Engineer: The target is the MPN domain of UPF0758 protein CV_3079 from Chromobacterium violaceum: ALSSPQQVRDYLRLSIGRREVETFVVIFLSAQNRLIEVEEVFKGTLTETRVYPREVLRRALRHNAAALIIAHNHPSGVSEPSSADRVLTDTLKRALELVDIRLLDHFVVTGGHAESFAERGWL

The starting nanobody, numbered sequentially along its chain, is: QVQLVESGGGVVQTGDSLMLSCTVSGHISSSSAYGWFRQTPRKQREFVAAILVEYDLSIYGNSVKGRFTVSRDNAKNMVYLRMNSLKPEDTAVYFCAVTDEYTPGASKPSSYYYWGQGTQVTVSS

Analyst: Every structure and binding outcome here is a computed prediction, not a measurement.

Engineer: Binder Y55, in CDR2, lies against target P53, R54, L57, A95 and L98, with a backbone hydrogen bond to R54. Binder Y102, in CDR3, touches target R94. What would you expect Y55W/Y102F to do to binding?

Analyst: Probably weaken it greatly. The mutant has no reliable modelled placement on the target. Tryptophan may be too bulky and phenylalanine lacks the hydroxyl, but their effects can't be separated.

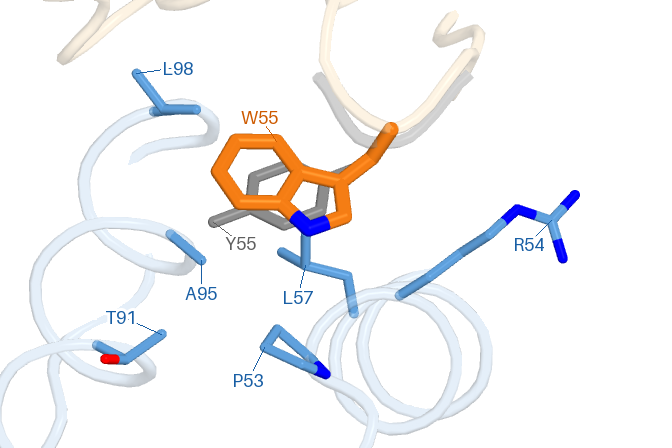
Y55W laid onto the earlier pose near target P53, R54, L57, A95 and L98, with the old side chain gray, the new one orange and target residues blue. Here and below, any dashes link polar atoms that lie close in one sampled model; the discussion ignores those that don't recur across predictions.

Engineer: Binder P104, in CDR3, rests against target E97. Is the effect of P104Y on affinity positive, negative or null?

Analyst: Negative, in the prediction, and the pose becomes uncertain. Proline's rigid ring may hold the loop in shape, as tyrosine would not.

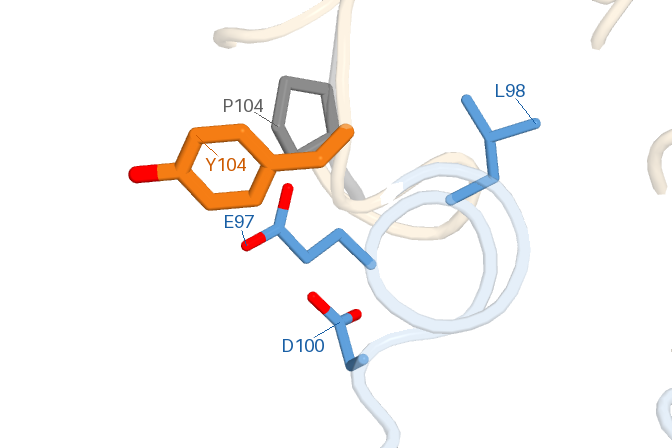
P104Y near target E97, L98 and D100.

Engineer: Binder K108, in CDR3, forms a salt bridge with target D100. Would swapping the running best for K108R improve our hit?

Analyst: Yes, a predicted improvement, so it becomes the running best. The salt bridge remains, and arginine's flat guanidinium group may pair better with the carboxylate.

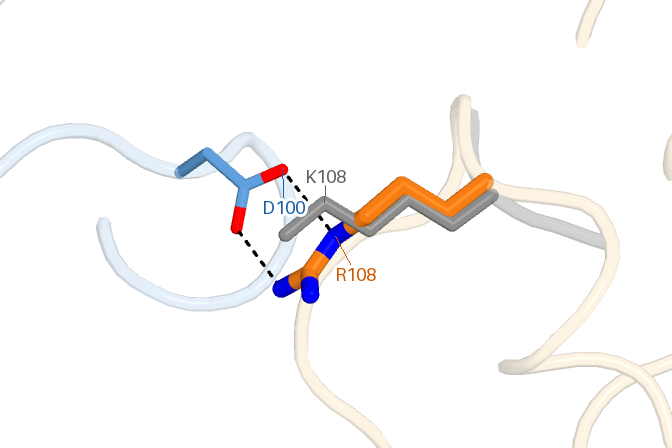
K108R beside target D100.

Engineer: Back to binder Y55 and its patch, from target P53 to L98. Compared with the running best, does Y55I bind better?

Analyst: No, predicted binding declines sharply, and no convincing pose emerges. Isoleucine is hydrophobic too, but probably cannot span the patch like an aromatic ring.

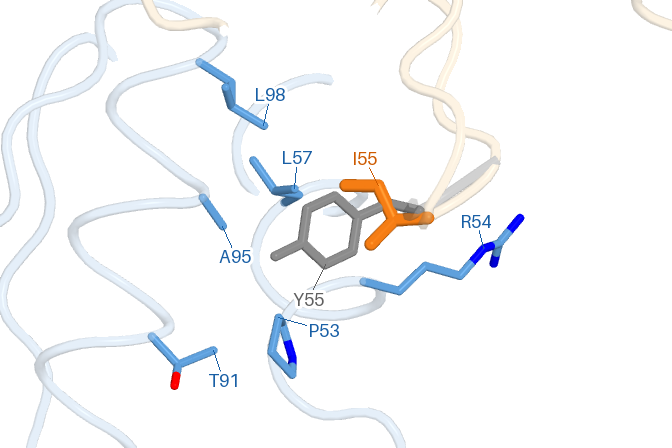
Y55I laid onto the earlier pose near target P53, R54, L57, A95 and L98.

Engineer: Binder I28, in CDR1, has no lasting target contact, and S107, in CDR3, grazes target D100. What should I28T/S107R do to binding?

Analyst: Probably strengthen it, and both changes join the running best. T28 stays off the target, while R107 hydrogen-bonds to the backbone of target V99. Binder Y102 gains a hydrogen bond to target R94's backbone and contact with L98, which binder L52 stops touching. The new bonds may explain the gain, but neither change is isolated.

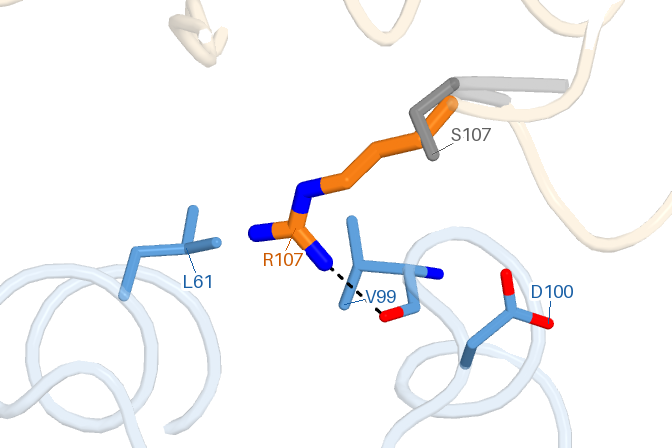
S107R near target L61, V99 and D100.

Engineer: In this updated design, binder Y55 has the same contacts. Is Y55I positive, negative or null here?

Analyst: Strongly negative in the prediction, again without a dependable pose. The gains elsewhere apparently cannot replace the ring.

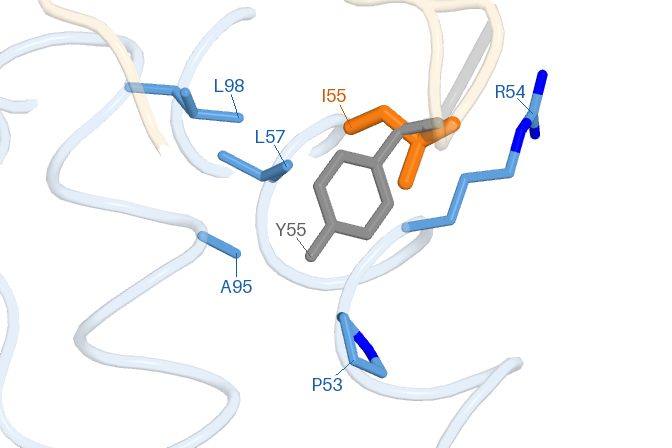
Y55I laid onto the earlier pose near target P53, R54, L57, A95 and L98.

Engineer: Binder S31, in CDR1, makes no consistent contact with the target. Would switching to S31I improve our hit?

Analyst: No, a large predicted setback. I31 doesn't engage the target either, yet binder L52 loses target V99 and binder Y102 stops leaning on target R94. The bulkier side chain may disturb neighbouring loops.

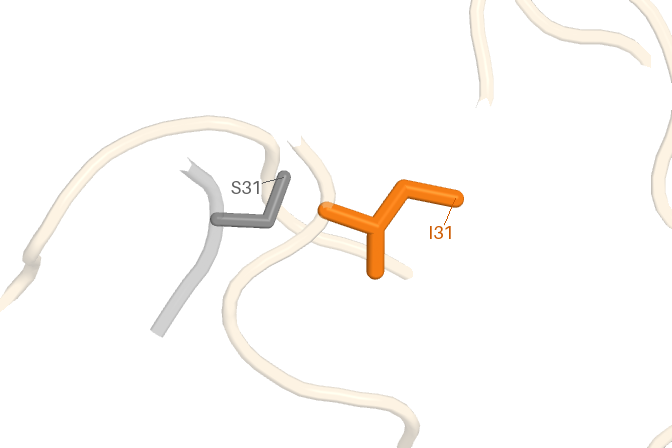
S31I, with no target residue close enough to draw.

Engineer: Binder G105, in CDR3, makes backbone-to-backbone hydrogen bonds with target E97 and L98. Does G105I bind better than the running best?

Analyst: No, computed binding falls steeply, and the placement is unreliable. Such a close backbone approach probably needs glycine's flexibility and lack of a side chain.

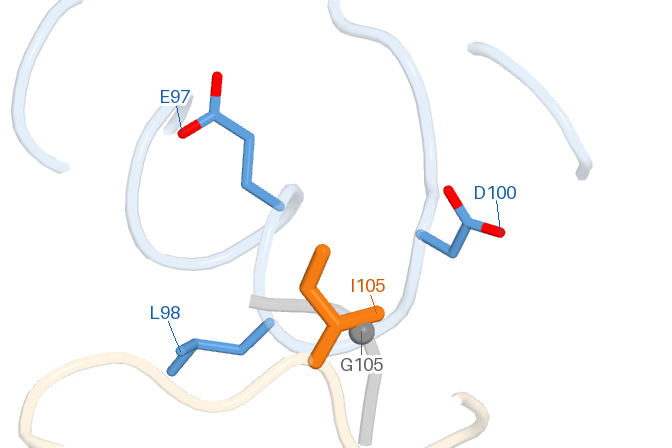
G105I near target E97, L98 and D100.

Engineer: Binder S32, in CDR1, brushes target L98, and binder A106, in CDR3, bonds to that leucine backbone to backbone. What do you expect from S32I/A106V?

Analyst: Probably nothing much, so the running best stays. I32 still only brushes target L98. V106 keeps the bond and adds a hydrophobic contact with L98, but binder Y55 loses its own, so the two may cancel.

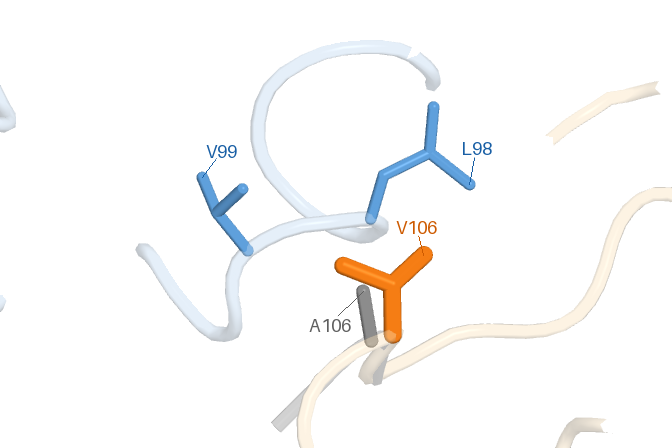
A106V near target L98 and V99.

Engineer: Binder L57, in CDR2, sits against target R54, L57 and R58. Is the binder's L57W positive, negative or null for affinity?

Analyst: Predicted to be strongly negative, with no trustworthy pose. The indole is probably too large for this spot on the helix.

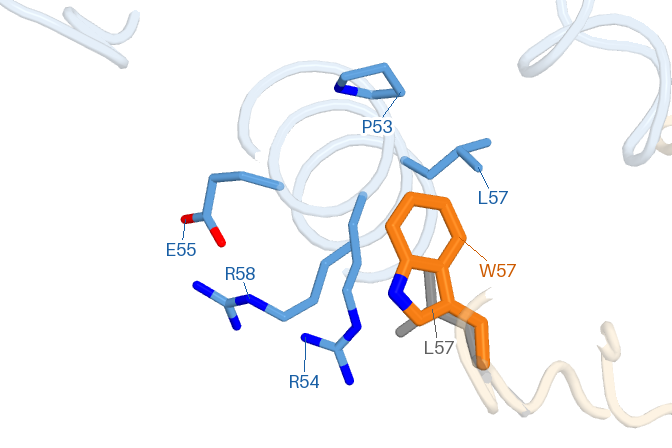
Binder L57W laid onto the earlier pose near target R54, L57 and R58.

Engineer: Binder A106 has that backbone bond to target L98. Would A106S improve our hit?

Analyst: No, a major setback in the model. Serine keeps the bond and adds another to L98's backbone, so the contacts don't explain the drop. Since valine is tolerated alongside S32I, this position may prefer a nonpolar side chain.

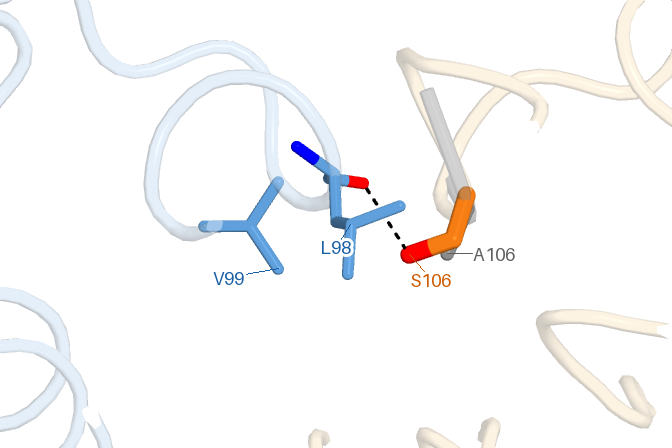
A106S near target L98 and V99.

Engineer: Binder Y102 now lies against target R94 and L98 and hydrogen-bonds to R94's backbone. Does Y102Q improve on the running best?

Analyst: No, predicted binding declines greatly. Glutamine loses R94 and only skims L98. Binder D56 gains a backbone hydrogen bond to target R54, but binder L52 loses target V99 and binder L57 loses R54. A flexible polar chain seemingly cannot replace the ring.

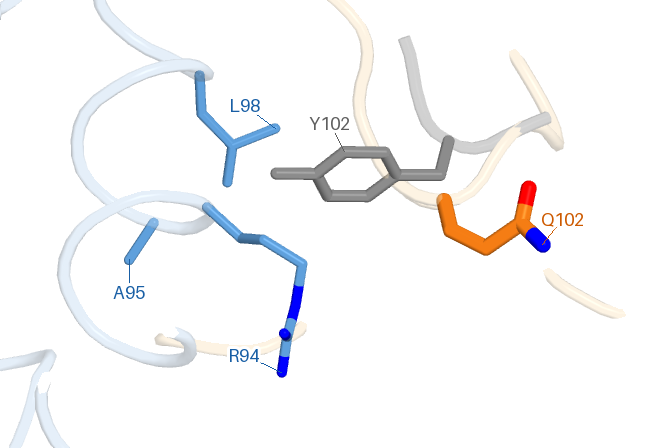
Y102Q near target R94, A95 and L98.

Engineer: Returning to binder L57, against target R54, L57 and R58, what would L57I do to binding?

Analyst: Probably very little, and it isn't kept. Isoleucine retains target R54 and L57 but loses R58. A similarly sized aliphatic side chain seems sufficient.

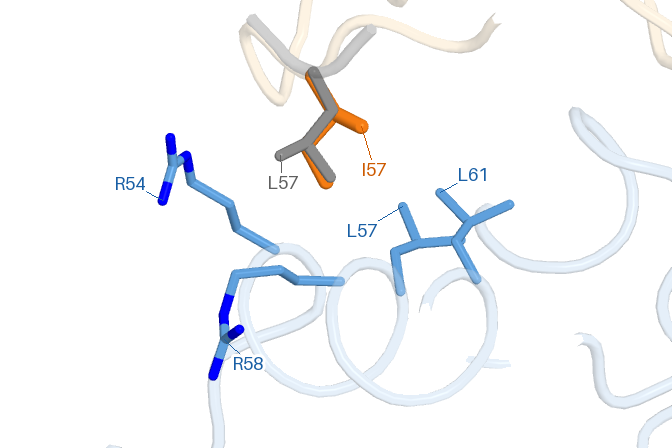
Binder L57I near target R54, L57, R58 and L61.

Engineer: Take binder Y102 again, spanning target R94 and L98. Is Y102V positive, negative or null?

Analyst: Heavily negative, as computed. Valine touches L98 but loses R94. The shifts at binder L52, D56 and L57 match those with glutamine, and binder P104 also loses target E97. Both substitutions suggest that tyrosine's reach to R94 steadies the wider interface.

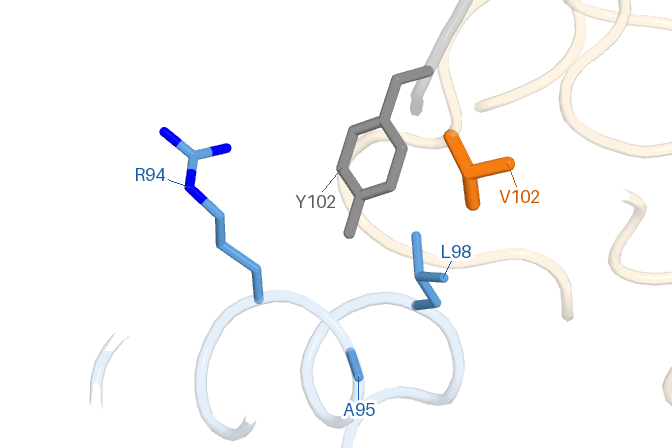
Y102V near target R94, A95 and L98.

Engineer: Binder L52, in CDR2, nestles against target V99. Would moving to L52A improve our hit?

Analyst: No, a large predicted setback, with the binding pose in doubt. Trimming leucine to a methyl group probably leaves a gap in the hydrophobic contact.

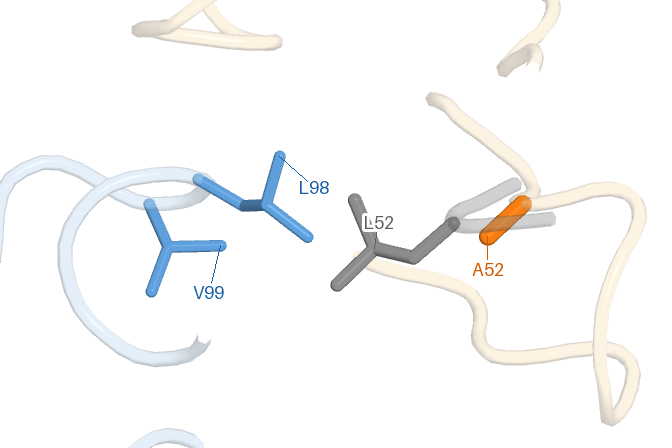
L52A laid onto the earlier pose near target L98 and V99.

Engineer: Binder Y34, in CDR1, has no persistent target contact. Does Y34V bind better than the running best?

Analyst: Yes, predicted binding improves, and it becomes the running best. V34 doesn't engage the target either, so the contacts offer no explanation. A smaller residue might let the binding loops settle better.

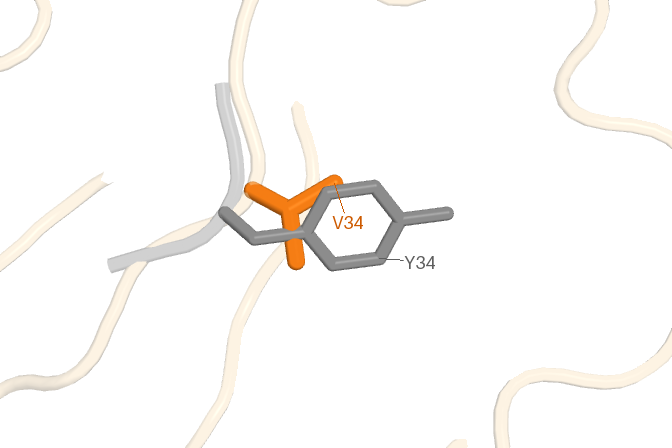
Y34V, with no target residue close enough to draw.

Engineer: Binder S32 lightly touches target L98, and binder S58, in CDR2, has no regular target contact. What would you expect from S32I/S58P?

Analyst: Probably weaker binding. Neither position gains a contact, while binder L52 loses target V99 and binder Y102 no longer rests on target R94. Proline may distort CDR2, but neither change appears alone, so the cause is uncertain.

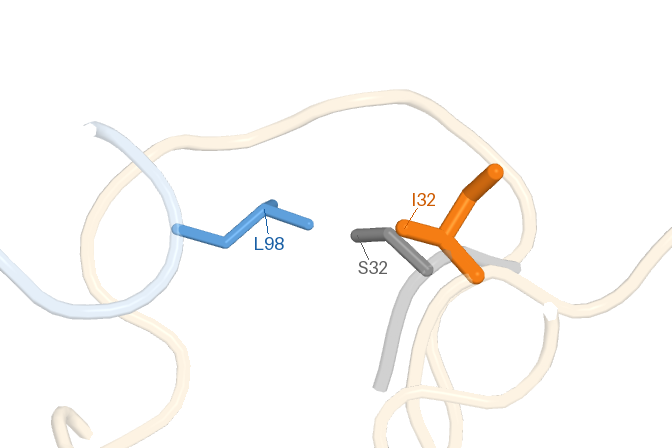
S32I near target L98.

Engineer: Which design is best overall?

Analyst: The one carrying I28T/Y34V/S107R/K108R. It is predicted to bind far better than the start, with a confidently modelled interface: QVQLVESGGGVVQTGDSLMLSCTVSGHTSSSSAVGWFRQTPRKQREFVAAILVEYDLSIYGNSVKGRFTVSRDNAKNMVYLRMNSLKPEDTAVYFCAVTDEYTPGARRPSSYYYWGQGTQVTVSS

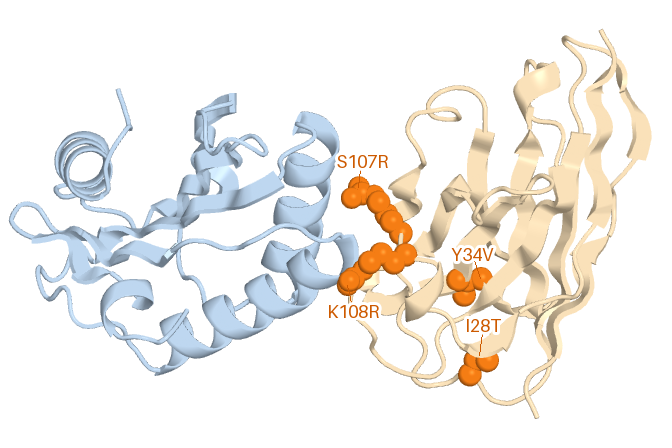
The final complex, with the target pale blue, the binder pale orange and side chains that differ from the start as orange spheres.

Engineer: What does this target want from a binder?

Analyst: The predictions favor close hydrophobic coverage of its two helical stretches, P53 to L61 and R94 to V99. In CDR2, that means tyrosine at 55 across both helices, leucine at 52 against target V99, and leucine or isoleucine at 57. Binder I59 also covers target L61 and V99, though no mutant probes it.

In CDR3, they favor tyrosine at 102 reaching target R94, proline at 104, glycine at 105 and a small nonpolar residue at 106, with the last two bonding to the target's backbone. Arginine at 108 suits target D100. Arginine at 107 reaches target V99's backbone, though its predicted benefit is shared with I28T. Away from the target, valine is favored over tyrosine at 34.

The predictions argue against shrinking binder L52, Y55 or Y102, adding bulk at 31, 57, 104 or 105, and putting serine at 106, even with its extra hydrogen bond.